# Reshaping a nanobody against an Oscillospiraceae DUF3791 protein

A phenylalanine sat in a loop among the target's helices, offering a greasy ring for a binder to surround. The target was a DUF3791 domain-containing protein from Oscillospiraceae, and the binder was a nanobody. All structures and binding effects here were computed rather than measured, and they may be mistaken.

Target sequence: MSRETTEFVIYIINEVANTRGLYPSKVYKVMESTGCISKYLIPFYDVLHSMSSQSVVEDVLEYVTSRGESL

Starting nanobody, numbered sequentially along its chain: EVQLVESGGGLVQPGGSLRLSCTASGMIDIIKFMGWYRQAPGNQRELAATILSNGGEIYADSVKGRFTISRDKNTVYLQMNSLKPEDTAVYYCHLYVKLNPGILDVYWGQGTQVTVSS

Predicted starting complex, target first:
Amino acid sequence: MSRETTEFVIYIINEVANTRGLYPSKVYKVMESTGCISKYLIPFYDVLHSMSSQSVVEDVLEYVTSRGESL
Amino acid sequence: EVQLVESGGGLVQPGGSLRLSCTASGMIDIIKFMGWYRQAPGNQRELAATILSNGGEIYADSVKGRFTISRDKNTVYLQMNSLKPEDTAVYYCHLYVKLNPGILDVYWGQGTQVTVSS
Repeated sequence: MSRETTEFVIYIINEVANTRGLYPSKVYKVMESTGCISKYLIPFYDVLHSMSSQSVVEDVLEYVTSRGESL
Repeated sequence: EVQLVESGGGLVQPGGSLRLSCTASGMIDIIKFMGWYRQAPGNQRELAATILSNGGEIYADSVKGRFTISRDKNTVYLQMNSLKPEDTAVYYCHLYVKLNPGILDVYWGQGTQVTVSS
């Protein structure tokens, strides 16, 4: 995983955490366990980093919710 | 379950053109984005082009001006013009989709070979 992709993943984790008033560690664990990081953020970095951060955060929240988690 | 059907690959000379297509079928509610990644031997899979649900198009810098992505319903097309040897790769259709019922999921095609050589 490239440095840019790693920084993007960390950035999105923190943006979700700030949006929902959660600890980043909680957000990371949910995103990791649902496959959001490995199946969505990392493979599609080239698409997602061109989108607004707000749009990506909304997709992450929908992604994890569709798999039975809440943030 | 979603199925992706890819077509249009092949062998072409430098400067030539090919048109790829990929059709998604299944219990699809909303296609979030759809397009192609490509993988040359020994390299990581990388973006070629993607079209978003709002019609926005995203291209790798290496293909801008030469490739054009378009979508008609559940089919995306990649028009590849002015092909170069470095465009040689397996092209994988990719799909990010909301299903019925409302789960978001990622799908990849089986891949289609594009070979550009004289």

That ring, target Phe44, met the nanobody's Phe33, Tyr37, His94, Val106 and Trp108. Nearby, target Tyr40, Val47 and Tyr63 offered more hydrophobic surface, while target Asp59, Glu62 and Arg67 formed salt bridges with the binder. Each candidate was built on the working design, the best so far, and compared with it.

## D105P

Variant D105P had lower predicted affinity than the starting nanobody and was dropped. Asp105, in CDR3, had formed a salt bridge with target Arg67, whereas the proline candidate could not be placed reliably on the target. Proline removes the charge and restricts the backbone, and either effect could have been responsible.

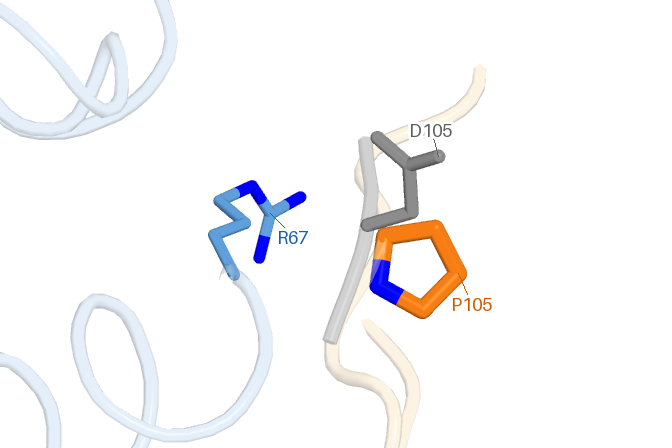
D105P beside target Arg67, with the old side chain in gray, the new one in orange and the target in blue. Here and below, any dashes link polar atoms that lie close in one sampled model; a bond that most other predictions lack is treated as absent in the text.

## T50I/L52F

With T50I/L52F, the binder was expected to hold the target far less avidly, so the pair was discarded. In CDR2, Thr50 had rested against target Val47, which Leu52 only grazed. The candidate yielded no trustworthy binding geometry. Both replacements added bulk, so crowding was plausible, though neither could be blamed individually.

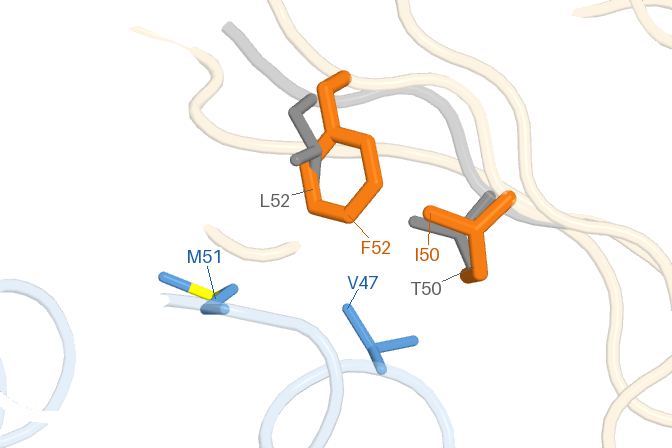
T50I and L52F near target Val47 and Met51.

## I103L/V106I

All told, the I103L/V106I variant was predicted to bind more strongly, and it became the working design. In CDR3, Ile103 had only brushed target Ser66 and Arg67, but leucine settled against both. Ile106 kept valine's contact with target Phe44 and also reached Lys39 and Tyr40, while binder Tyr96 picked up target Asp59. Fuller packing probably helped, although the credit could not be divided.

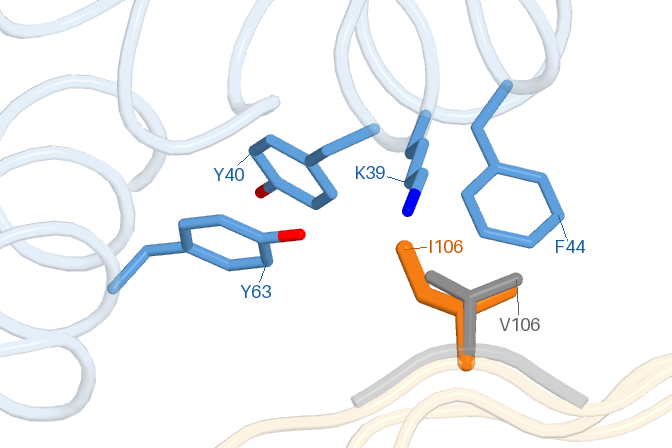
V106I among target Lys39, Tyr40, Phe44 and Tyr63.

## Y96F

Y96F proved strongly affinity-enhancing in the model and was carried forward. Tyr96, in CDR3, had lain against target Tyr40, Asp59 and Tyr63, and phenylalanine kept Tyr40 and Asp59. Binder Lys98 gained packing on target Glu62, as did binder Leu104 on Asp59. However, binder Lys32 lost its salt bridge to Glu62, and Leu104 lost a backbone hydrogen bond to target Ser66.

This mixed exchange did not by itself explain so large a gain. Burying a hydroxyl without a good partner is costly, and removing it may have relieved that penalty.

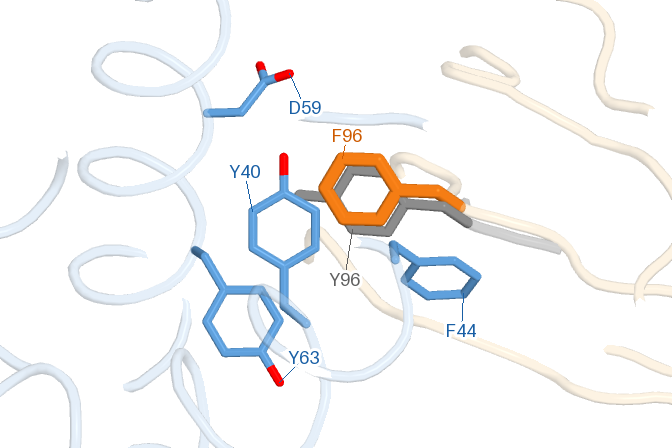
Y96F with target Tyr40, Phe44, Asp59 and Tyr63.

## F96L

Grafting F96L onto the working design greatly loosened its predicted grip, and Phe96 stayed. Leucine still touched target Tyr40 but no longer reached Asp59, and a new contact between binder Ile106 and target Tyr63 did not compensate. Hydrophobicity alone seemed insufficient: a short, branched side chain probably filled this space less well than a flat ring.

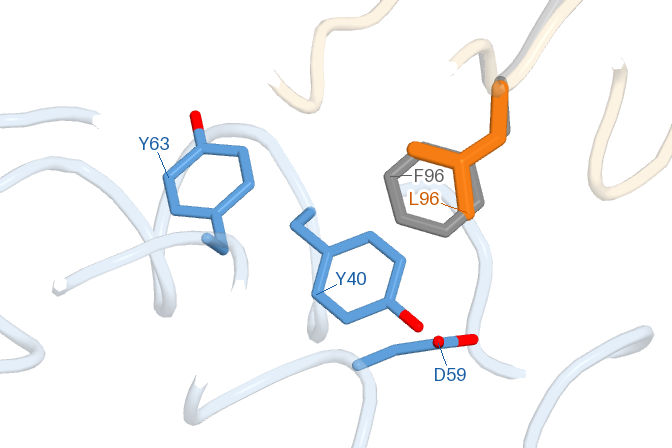
F96L with target Tyr40, Asp59 and Tyr63.

## K98R/L103V

Variant K98R/L103V had about the same computed affinity as the working design and was not adopted. In CDR3, arginine preserved Lys98's salt bridge to target Glu62 but not its packing there. Leu103 had leaned on target Ser66, whereas valine only skimmed Ser66 and Glu62, and binder Ile106 lost target Lys39.

Meanwhile, the binder's backbone gained hydrogen bonds, from Gly102 to target Glu62 and Ser66 and from Leu104 to Ser66. These may have offset the thinner packing.

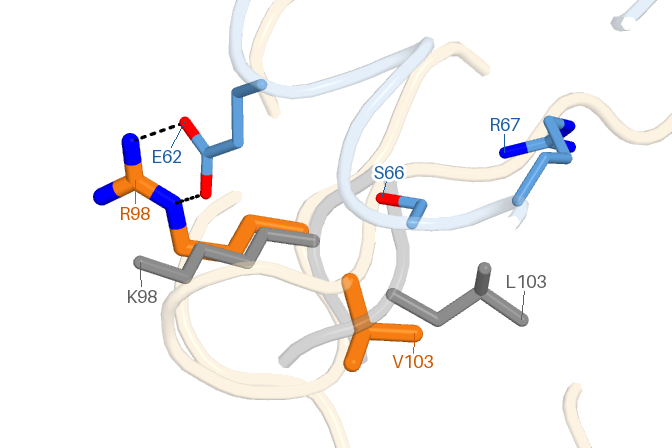
K98R and L103V near target Glu62, Ser66 and Arg67.

## I106V

With I106V, the binder was expected to hold the target much as before, and Ile106 was retained. Valine gave up target Lys39 but kept Tyr40 and Phe44, and binder Leu104 regained its backbone hydrogen bond to target Ser66. Isoleucine's extra carbon therefore seemed to matter little in this background, a reason not to credit it alone for the earlier paired gain.

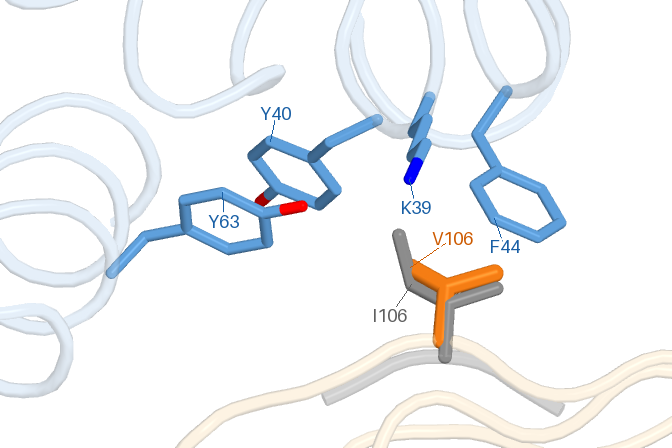
I106V among target Lys39, Tyr40, Phe44 and Tyr63.

## T50P/I58W

Overall, the T50P/I58W variant was predicted to bind much more weakly and was set aside. Both CDR2 positions still touched target Val47, the tryptophan also reached target Asp46, and the binder's framework Leu47 gained contact with Val47. These contacts did not account for the loss. Proline may have disturbed its strand by removing a backbone hydrogen-bond donor, or tryptophan may have fitted awkwardly.

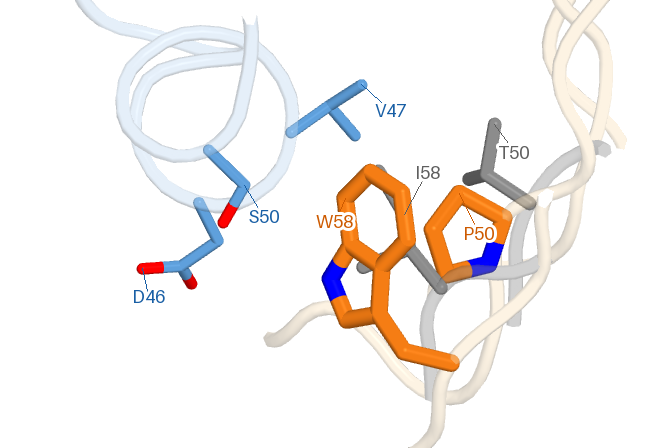
T50P and I58W near target Asp46, Val47 and Ser50.

## T50F/G102L

T50F/G102L was strongly affinity-reducing in the model and went no further. Thr50 had contacted target Val47, and Gly102 in CDR3 had lain at the fringe of target Ser66. After the replacements, no dependable complex emerged. A ring at position 50 may have been too large, but glycine also permits backbone bends that leucine resists, so the cause remained open.

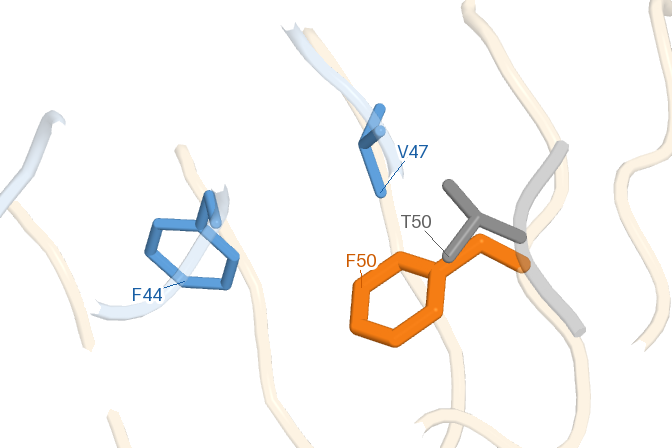
T50F near target Phe44 and Val47.

## V97A/P101S

Adding V97A/P101S to the working design improved its predicted grip, and both replacements were kept. Neither CDR3 position touched the target consistently, before or after. Elsewhere, binder Lys32 packed against target Asp59 and recovered its salt bridge to Glu62, and binder Leu47 met target Val47, while binder Ile106 lost target Lys39.

The benefit was presumably indirect. A smaller side chain and a freer backbone may have let the loop settle differently, but the replacements were never tested separately.

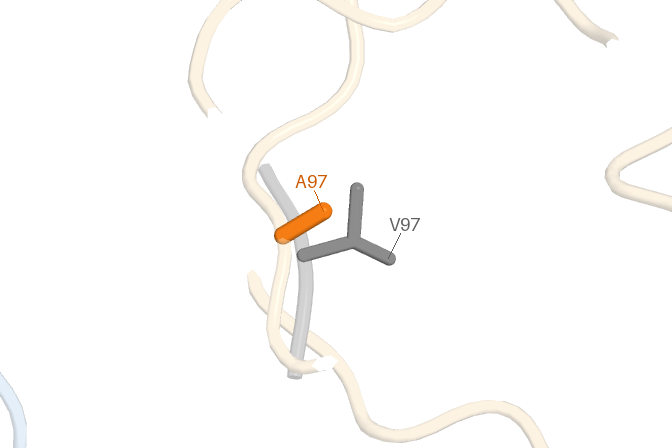
V97A, with no target residue near enough to be drawn.

## T50M/F96W

Variant T50M/F96W had far lower predicted affinity than the working design and was rejected. Methionine kept threonine's contact with target Val47. Tryptophan kept target Tyr40 but exchanged Asp59 for Tyr63. In CDR1, Lys32 lost its packing on target Asp59, and Phe33 came away from target Tyr40 and Phe44. The larger ring may have displaced its neighbors, although methionine could also have contributed.

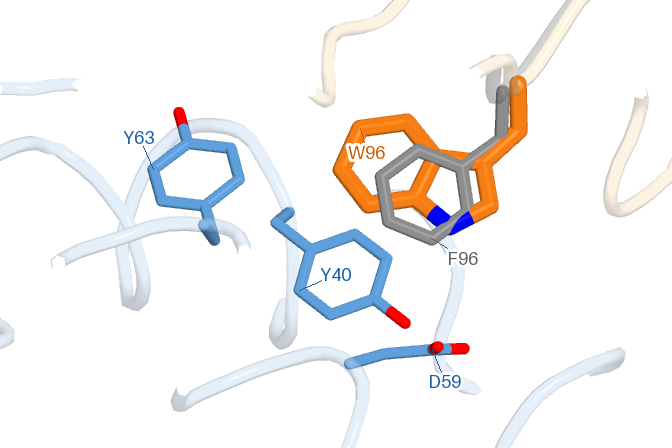
F96W with target Tyr40, Asp59 and Tyr63.

## F96Y

With F96Y, the binder was expected to hold the target far less avidly, so phenylalanine remained. The restored tyrosine touched target Tyr40 but not Asp59. Packing was also lost between binder Lys32 and target Asp59, binder Phe33 and target Tyr40, and binder Leu47 and target Val47. This reversal supported the earlier inference that a hydroxyl was poorly accommodated here, since the preference held in a different background.

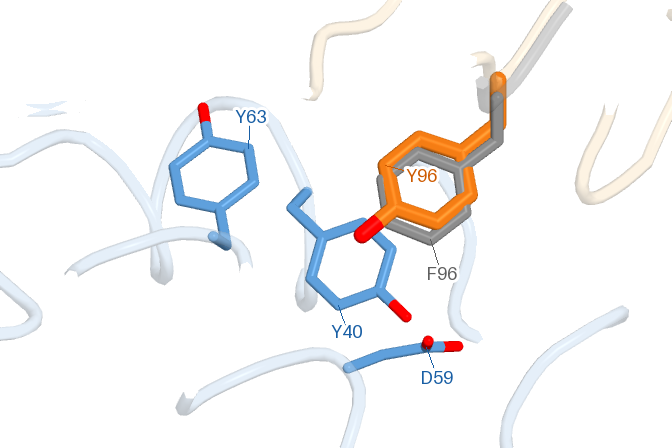
F96Y with target Tyr40, Asp59 and Tyr63.

## K32T/L52A

On balance, the K32T/L52A variant was predicted to bind much more weakly and was abandoned. Lys32, in CDR1, had packed against target Asp59 and formed salt bridges with both Asp59 and Glu62. Short, uncharged threonine scarcely reached Asp59. In CDR2, alanine lost the contact that Leu52 had been making with target Met51. Charge pairing and hydrophobic packing disappeared together, and either or both could explain the decline.

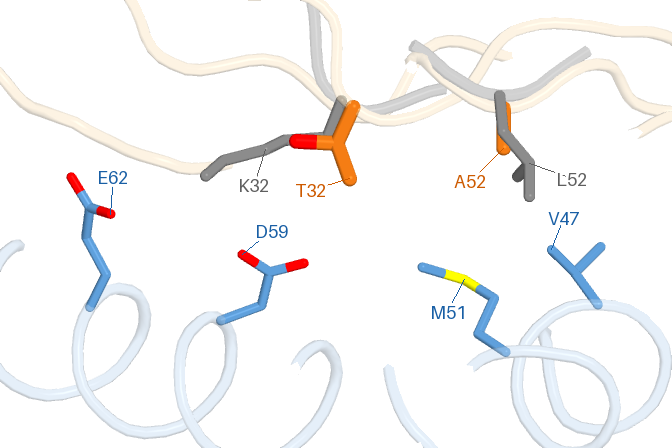
K32T and L52A with target Val47, Met51, Asp59 and Glu62.

## L104V

L104V was essentially affinity-neutral in the model, and the working design kept its leucine. Leu104, in CDR3, had packed against target Asp59, Glu62 and Tyr63, and valine traded Asp59 for Ser66. The backbone hydrogen bonds to target Ser66 and Arg67 survived. Such bonds do not require a particular side chain, which may explain why a smaller one was tolerated.

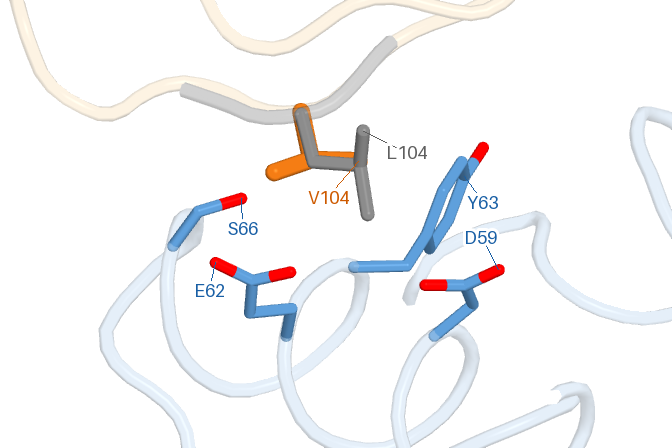
L104V against target Asp59, Glu62, Tyr63 and Ser66.

## L104I/D105K

Introducing L104I/D105K greatly loosened the binder's predicted grip, and neither replacement was kept. Ile104 retained the backbone hydrogen bonds and the packing on target Glu62 and Tyr63, but both it and binder Lys32 lost packing on target Asp59. Lys105 made only glancing contact with target Arg67, ending the salt bridge and placing like charges near each other. Since valine had been tolerated at position 104, charge reversal was the likelier cause, though it was not isolated.

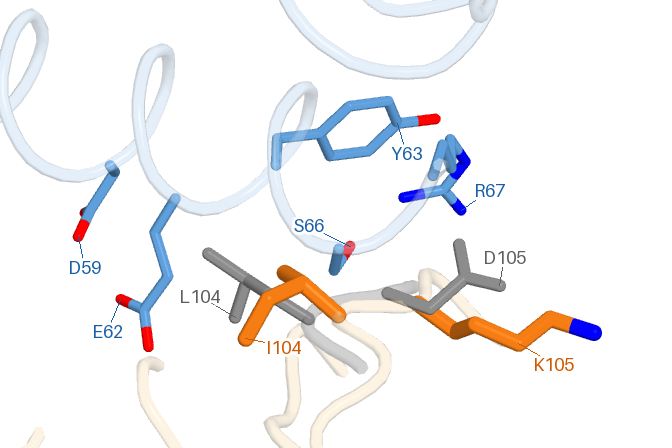
L104I and D105K with target Asp59, Glu62, Tyr63, Ser66 and Arg67.

## F33N/I106L

Variant F33N/I106L had computed affinity similar to the working design's and did not displace it. Phe33, in CDR1, had touched target Tyr40, Phe44, Val47 and Leu48, whereas asparagine kept only Phe44. Leu106 matched isoleucine's contacts with target Tyr40 and Phe44.

In the framework, Tyr37 gained target Val47 but lost its hydrogen bond to the backbone of target Pro43, while Leu47 gained a backbone hydrogen bond to target Asp46. Binder Lys32 and Ile58 lost packing on target Asp59 and Val47, respectively. The contacts did not explain why so much lost packing cost so little.

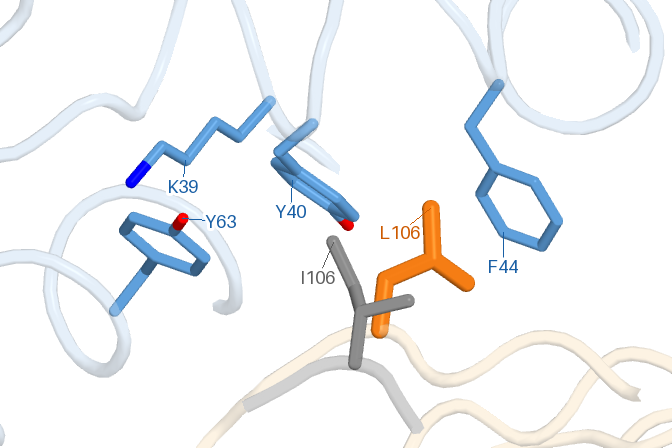
I106L among target Lys39, Tyr40, Phe44 and Tyr63.

## The resulting nanobody

The best design overall carried Y96F/V97A/P101S/I103L/V106I, all in CDR3. It was predicted to bind far better than the starting nanobody, and its interface was modelled with confidence.

Final sequence: EVQLVESGGGLVQPGGSLRLSCTASGMIDIIKFMGWYRQAPGNQRELAATILSNGGEIYADSVKGRFTISRDKNTVYLQMNSLKPEDTAVYYCHLFAKLNSGLLDIYWGQGTQVTVSS

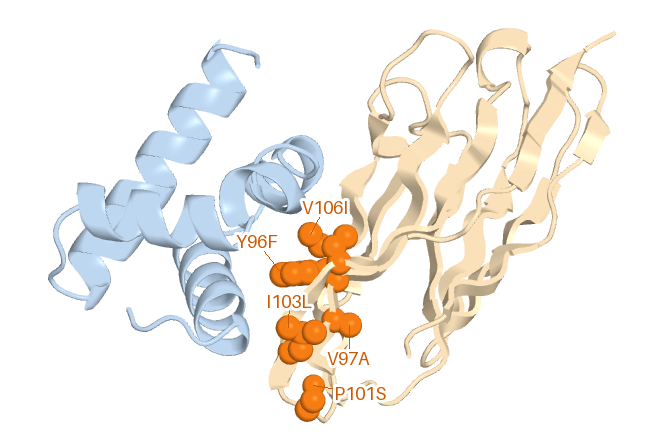
The whole final complex, with the target in pale blue, the binder in pale orange and the side chains that differ from the start as orange spheres.

## What this target wanted from a binder

The predictions favored a hydrophobic surround for target Phe44, supplied by binder Phe33, Tyr37, His94, Ile106 and Trp108. Position 106 accepted valine, while leucine there was tolerated together with asparagine at 33. The clearest preference was for phenylalanine at binder position 96, against target Tyr40 and Asp59. Leucine and tyrosine each did much worse there, as did tryptophan within a pair.

They also favored complementary charges: binder Lys32 facing target Asp59 and Glu62, a basic residue at 98 facing Glu62, and Asp105 facing target Arg67. Leucine or valine suited position 104, whose backbone bonded to target Ser66 and Arg67. Leu103 added packing on Arg67, and Ala97 with Ser101 apparently helped without touching the target.

In CDR2, the predictions favored keeping Thr50 and Ile58 against target Val47, and Leu52 against Met51. Every candidate that replaced Thr50 fared much worse, though each carried a second replacement. The changes to avoid were therefore bulk or proline at binder position 50, departures from Phe96, and loss of charge at positions 32 and 105.